Side-chain swaps in a minibinder against an AraC/XylS-type helix-turn-helix protein

The binder covers a mostly helical surface of an HTH araC/xylS-type domain-containing protein from Enterobacterales, where nonpolar and aromatic side chains lie among charged ones. All structures here are computed, so every effect on binding is a prediction rather than a measurement.

Target sequence: MHRPTNIYSSVIEDLIVWIEHNLSDDLSIKSVASRAGYSRWFLQRIFKEYMDISLATYIRHRRLEMAKVDIVENRYKILDIAIKYGYSSQQEFTRVFKRITGYPPAEYRRITLEKKL

Starting binder, 93 residues: SREREREELLERLREVFRKVMRRFKRAIRERRREGGGNSEELRRLAVEQIVKAVEQYLRFREAIERGRINEEEFERKEREFREAFEERLRELR

Computed backbone of the complex, before any changes:
Amino acid sequence: MHRPTNIYSSVIEDLIVWIEHNLSDDLSIKSVASRAGYSRWFLQRIFKEYMDISLATYIRHRRLEMAKVDIVENRYKILDIAIKYGYSSQQEFTRVFKRITGYPPAEYRRITLEKKL
Amino acid sequence: SREREREELLERLREVFRKVMRRFKRAIRERRREGGGNSEELRRLAVEQIVKAVEQYLRFREAIERGRINEEEFERKEREFREAFEERLRELR
């Protein structure tokens, strides 16, 4: 009988579900590891073995995807969205957002709201 | 029960996702061996594809949890999920 890839597959699968529901909360590696019941080093290792990307990279990308949703909803200031997802400043958020999406947040909002869905 | 039916569908989806992840990781390893090594472009593509696959998994999972997926719909959504993955896998290669 073929077994799952490793004993920790379910741990990581449950963790990505939990992360998805907590993207606006404290998701420092220390907090995530404490919640999961593992050391920071061990959790990061098994996460990368399963996902092939680091835990920090995964969280950053998921937060940016949710930030896109909040931006398109047009109900919050860009600064408030940056704070919601753990950025220390709007400048930092804008730089990272632009690097990954190709547009500053305000421009992304304008362009996206002008297009048909 | 309906709750038991949803749990069965969730477990089937988990197995589909595990298979997708194993195949994706194998393709990345093969691409690295073929001389693509530590290229930044391979790294960026891998991140993008993994995050998209997880996003699709989470959306599919949510639909099951909300009771919006029956057995026939599960089979159709699974095919769509696998087809999208195969397209992304071809981009990697």

Binder helix 1 meets target Glu13, Asp14 and the stretch from Glu49 to Asp52. Helix 2 lies across target Ile16, Val17, Met51, Ile53, Tyr58 and His61. Every swap is in the binder, and each mutant is made from and compared with the running best, initially the starting design.

After Arg14Ser, Ile28Phe, Val54Thr and Leu58Ala, the predicted interface is about as stable as before. In helix 1, Ser14 trades salt bridges to target Glu13 and Asp14 for a hydrogen bond to Glu13, while position 28 remains peripheral. In helix 2, Ala58 nearly loses target Val17 and Glu20, but Thr54 adds target Ile16. Gains may offset losses, and the starting design stays.

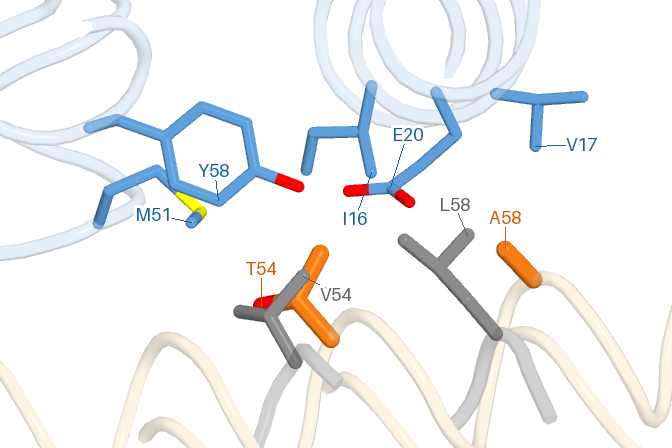
Val54Thr and Leu58Ala near target Ile16, Val17, Glu20, Met51 and Tyr58, with old side chains gray, new ones orange and target residues blue. Dashes in these pictures mark polar contacts in a single prediction; only those that persist from model to model count as bonds in the text.

Phe17Leu with Leu58Phe is predicted to hurt binding severely. No reliable bound arrangement emerges. Binder Phe17 had rested against target Ile16 and Tyr50, and Leu58 against target Val17 and Glu20. Removing one ring and adding another could spoil the fit at either site.

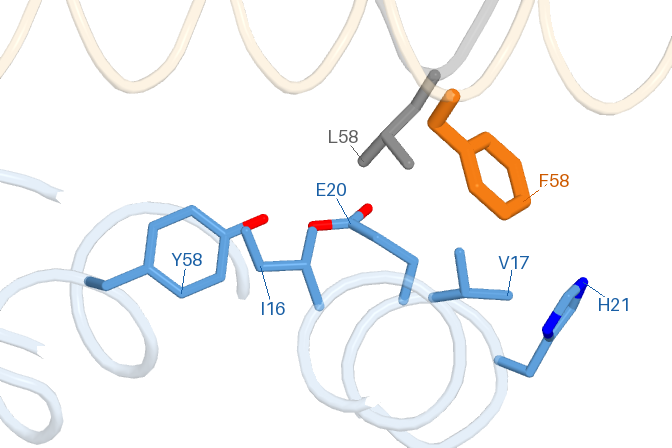
Leu58Phe beside target Ile16, Val17, Glu20 and His21.

With Arg14Leu and Ile28Val, modeled binding is level with the running best. Leu14 still lies against target Glu13 without the salt bridges, and Val28 only grazes target Asp52. Those bridges appear dispensable, perhaps because water competes for exposed charges.

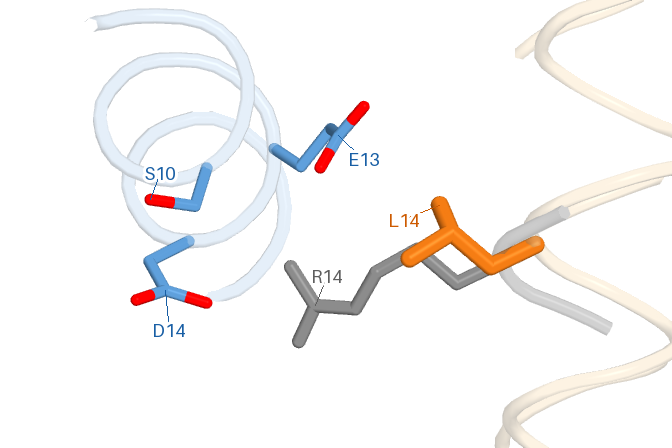
Arg14Leu beside target Ser10, Glu13 and Asp14.

Relative to the running best, Val47Leu with Ile50Gln is predicted to strongly disfavor complex formation. The model cannot place this mutant with confidence. The original helix 2 pair covered target Met51, Asp52, Ile53, Thr57 and His61. A polar amide may suit that largely nonpolar patch poorly, although Leu47 could also contribute.

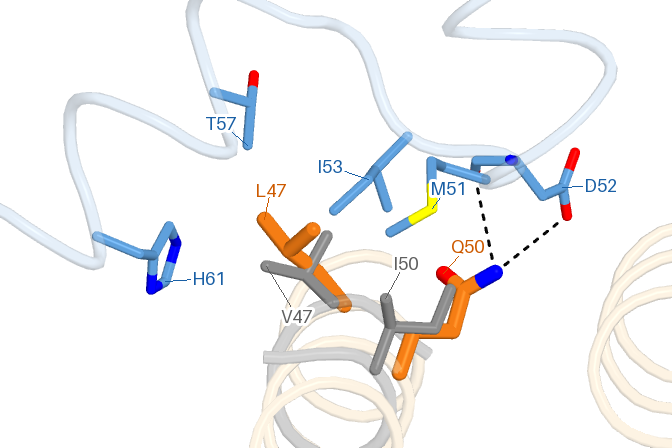
Val47Leu and Ile50Gln near target Met51, Asp52, Ile53, Thr57 and His61.

The Val51Leu, Glu55Asp form is expected to grip the target more tightly. Where binder Val51 reached only target His61, the longer leucine also meets Ile53 and Tyr58, plausibly burying more nonpolar surface. Asp55 keeps the salt bridge to target Arg62, while binder Val47 and Ile50 give up some packing. Neither swap is tested alone, and both enter the running best.

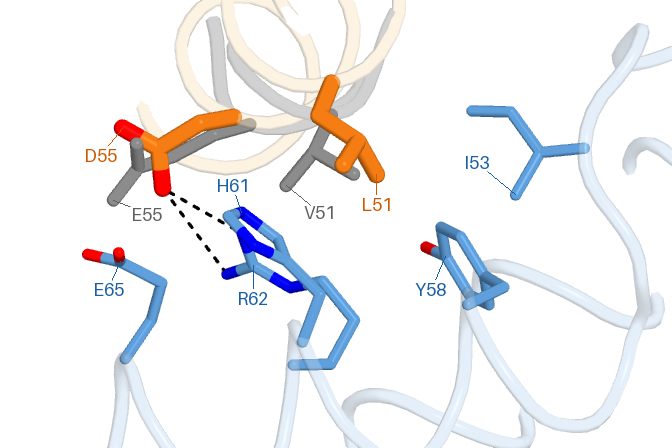
Val51Leu and Glu55Asp near target Ile53, Tyr58, His61 and Arg62.

The next mutant carries Arg14Asp, Met21Trp, Asp55Tyr and Glu65Arg, and its predicted binding is greatly diminished. No dependable complex is obtained. Asp14 would face the acidic target Glu13 and Asp14, Trp21 might crowd target Met51, and Tyr55 cannot form a salt bridge with target Arg62. Any of these could matter.

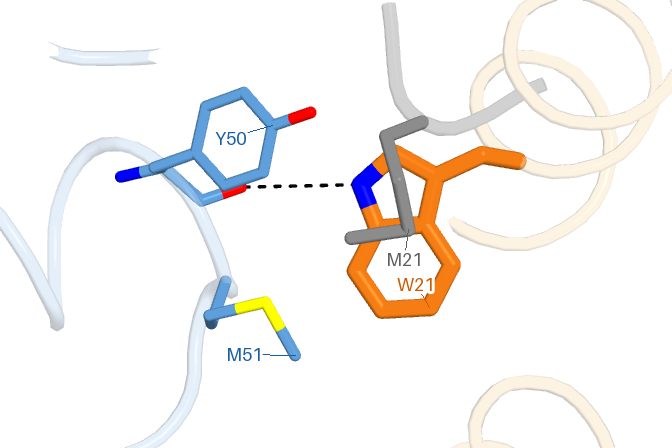
Met21Trp beside target Tyr50 and Met51.

After Arg14Leu, Lys25Tyr, Ile28Leu and Glu65Ile, the modeled interface is far less stable. Its geometry is uncertain. Leu14 was tolerated earlier, and binder positions 28 and 65 hardly reached the target. Suspicion therefore falls on replacing helix 1 Lys25, whose amino group donated hydrogen bonds to the backbone of target Glu49 and Tyr50.

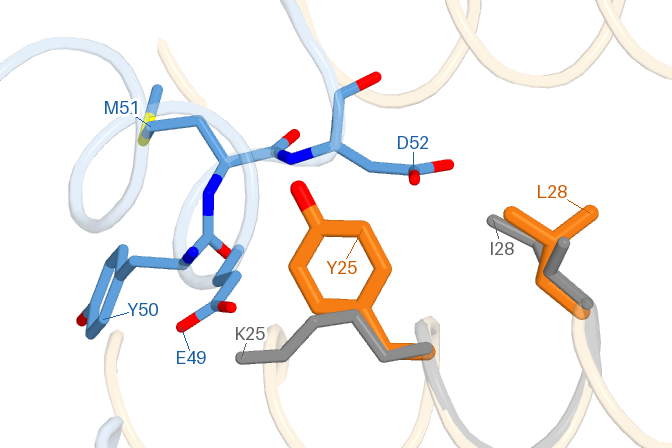
Lys25Tyr and Ile28Leu laid onto the earlier design's pose, near target Glu49, Tyr50, Met51 and Asp52.

Val47Ile with Leu51Ile neither helps nor hurts computed binding. Ile51 keeps target Tyr58 and His61 but lets go of Ile53, while Ile47 moves from target Ile53 to Thr57 and His61. Binder Ile50 regains target Met51. The packing seems merely redistributed, and neither swap is kept.

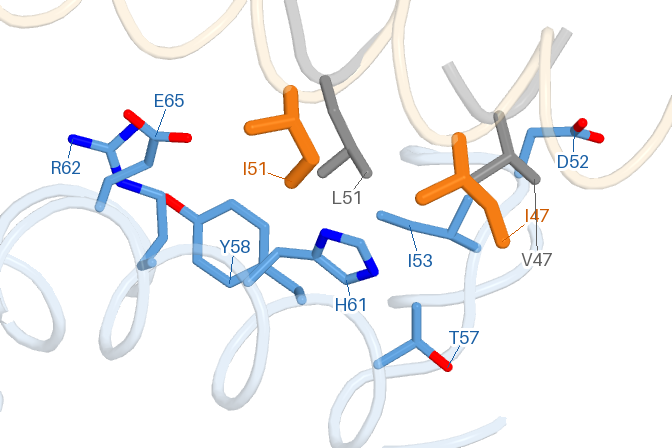
Leu51Ile and Val47Ile near target Ile53, Thr57, Tyr58 and His61.

With Arg44Glu, Asp55Glu, Tyr57Phe and Arg61Phe in helix 2, predicted binding rises above the running best. Phe57 and Phe61 retain their predecessors' partners, target Ile16 and Val17 respectively, and nonpolar rings may suit these aliphatic residues better than a hydroxyl or a charge does. The restored Glu55 only brushes target Arg62, and position 44 has no steady partner. Binder Arg18 also gains packing against target Ser9 and Tyr50. The credit cannot be divided, and all four swaps are carried forward.

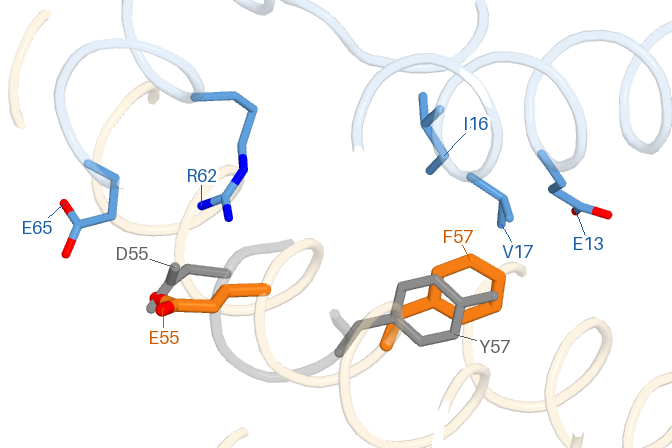
Tyr57Phe and Asp55Glu near target Ile16, Val17 and Arg62.

Relative to this new running best, Val54Ile, Leu58Phe, Phe61Leu and Glu65Arg are predicted to sharply disfavor the complex. Ile54 adds target Ile53, but Phe58 loses target Glu20 and Leu61 scarcely reaches target Val17. The binder shifts, and its Arg18 parts from target Ser9 and Ser10. Added bulk at 54 and 58 may displace the helices.

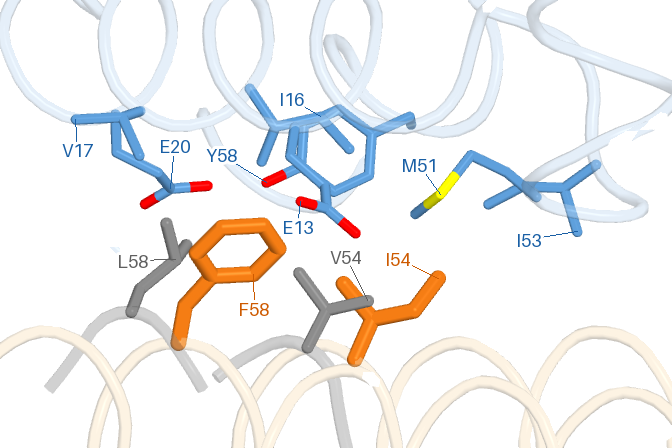
Leu58Phe and Val54Ile near target Ile16, Val17, Glu20, Met51, Ile53 and Tyr58.

The Arg14Tyr, Leu58Trp form is expected to hold the target much less tightly. Trp58 keeps the leucine's partners, reaches target Arg62 and hydrogen-bonds to target Tyr58. However, Tyr14 forms no salt bridges, binder Arg18 loses target Ser9 and Ser10, and binder Leu51 loses target Tyr58. A large ring may win local contacts at the expense of the wider fit.

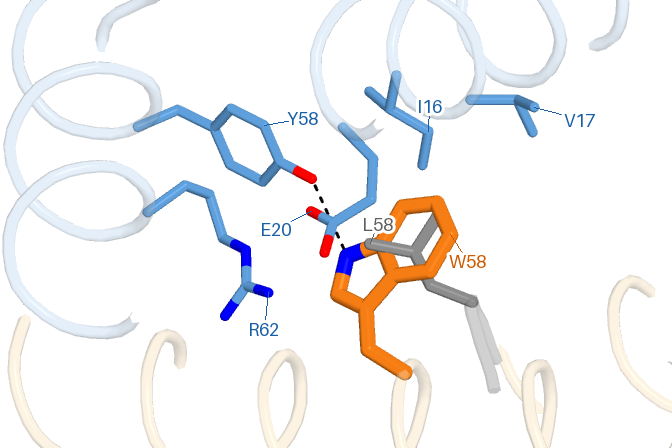
Leu58Trp among target Ile16, Val17, Glu20, Tyr58 and Arg62.

In the mutant combining Glu62Arg and Leu89Val, predicted binding is diminished. Helix 2 position 62 exchanges a hydrogen bond to target His21 for a salt bridge to target Glu20. Position 89, in helix 3, has no lasting target contact either way. The contacts do not explain the decline.

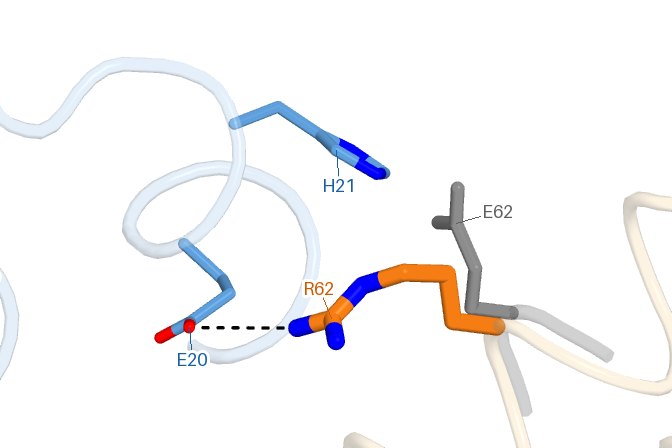
Glu62Arg beside target Glu20 and His21.

After Arg22Glu and Val47Ile, the computed interface is about as stable as before. The charge reversal in helix 1 has no steady target partner, and Ile47 keeps target Ile53 while adding His61. Position 47 again seems to accept isoleucine without benefit.

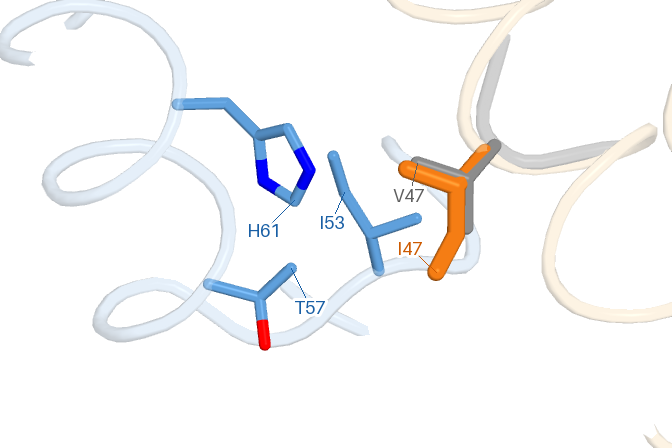
Val47Ile near target Ile53, Thr57 and His61.

Val54Ala with Glu62Arg is predicted neither to help nor to hurt binding. Ala54 largely withdraws from target Met51 and Tyr58, while binder Phe17 gains target Met51 and binder Met21 gains target Tyr50, possibly compensating. Arg62 again pairs with target Glu20, so this swap is not consistently harmful.

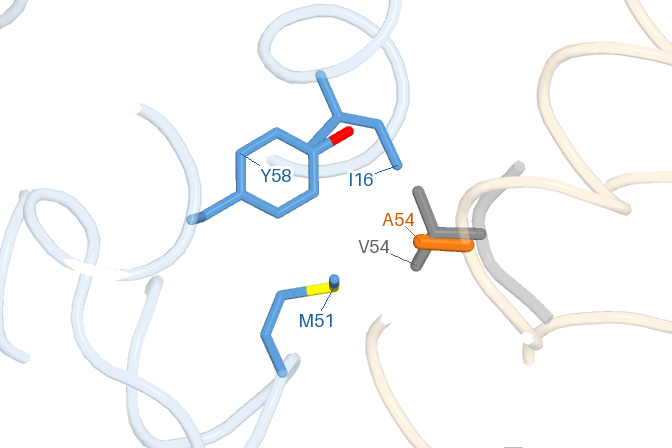
Val54Ala near target Ile16, Met51 and Tyr58.

With Lys25Leu, Ile50Lys, Val54Ile and Phe57Tyr, modeled binding falls far below the running best. Leu25 cannot make the lysine's hydrogen bonds to the target backbone. Lys50 bonds to the backbone of target Tyr50 and pairs with target Asp52, evidently without rescuing the mutant. Ile54 adds target Ile16, Tyr57 moves from there to Val17, and binder Phe17 leaves target Tyr50, suggesting a broadly disturbed fit.

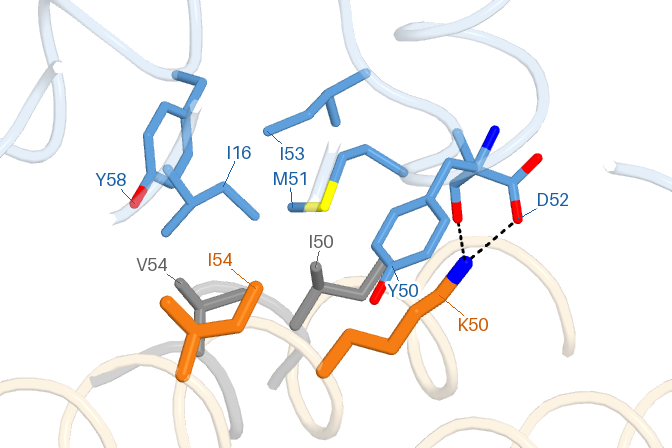
Val54Ile and Ile50Lys near target Ile16, Tyr50, Met51, Asp52 and Tyr58.

Relative to the running best, Phe57Arg with Glu65Asp is predicted to disfavor binding heavily. No trustworthy placement is found. Binder Glu65 had no steady target contact, so the likelier cause is a charged group replacing the ring against target Ile16.

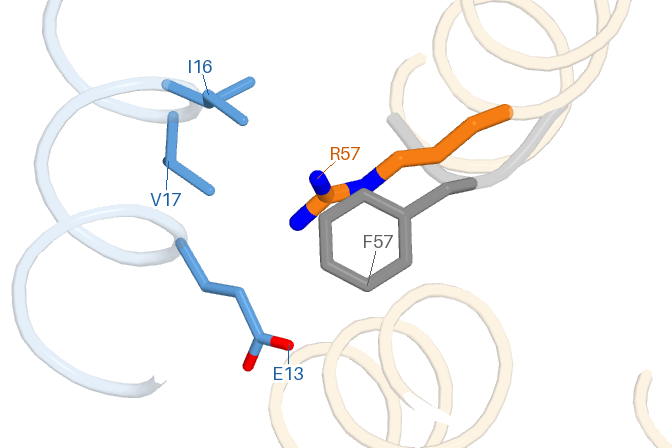
Phe57Arg near target Glu13, Ile16 and Val17.

The Arg14Tyr, Ile50Val form is expected to grip the target less tightly. Tyr14 replaces the salt bridges with a hydrogen bond to target Asp14, and Val50 lies against target Ile53 instead of Asp52. Binder Arg18 loses target Ser10 and Tyr50, and Val54 loses target Met51. As serine and leucine were tolerated at 14, ring bulk or the shorter Val50 seems likelier to be responsible than the lost charge.

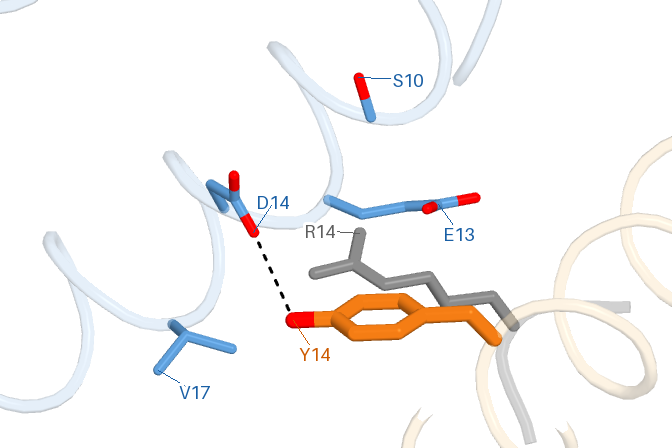
Arg14Tyr near target Ser10, Glu13 and Asp14.

The best design overall differs from the start by Arg44Glu, Val51Leu, Tyr57Phe and Arg61Phe, with position 55 back to glutamate. Its interface is modeled with confidence, and it is predicted to bind better than the starting design.

Final binder: SREREREELLERLREVFRKVMRRFKRAIRERRREGGGNSEELRELAVEQILKAVEQFLRFFEAIERGRINEEEFERKEREFREAFEERLRELR

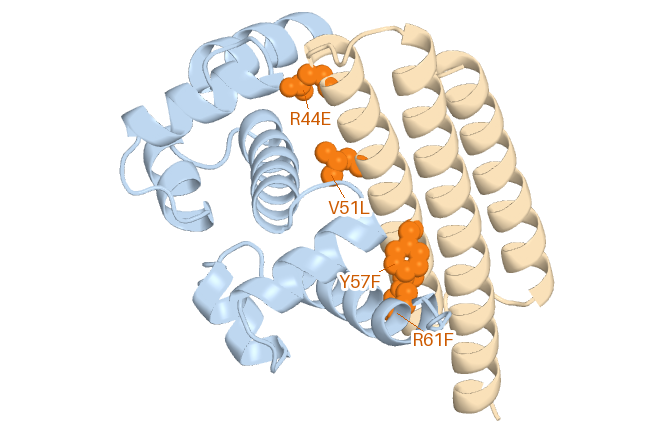
The whole final complex, with the target pale blue, the binder pale orange and side chains that differ from the start as orange spheres.

The predictions favor a nonpolar helix 2 face of carefully limited size, although combined swaps make each preference an inference. Binder Leu51 covers target Ile53, Tyr58 and His61, while Phe57 and Phe61 cover target Ile16 and Val17. Binder position 47 takes valine or isoleucine, and 50 is best left as isoleucine. Binder Val54 and Leu58 tolerate smaller replacements, whereas isoleucine at 54 and aromatic rings at 58 appear only in mutants that fare far worse.

On helix 1, the predictions favor keeping Phe17 against target Tyr50, Met21 against target Met51, Arg18 near target Ser10 and Glu13, and Lys25 as a donor to the backbone of target Glu49 and Tyr50. Arg14 complements target Glu13 and Asp14 but can give way to serine or leucine. The changes to avoid are aspartate or tyrosine at binder position 14, loss of Lys25, polar or charged residues at 50, arginine at 57, and extra bulk at 54 or 58.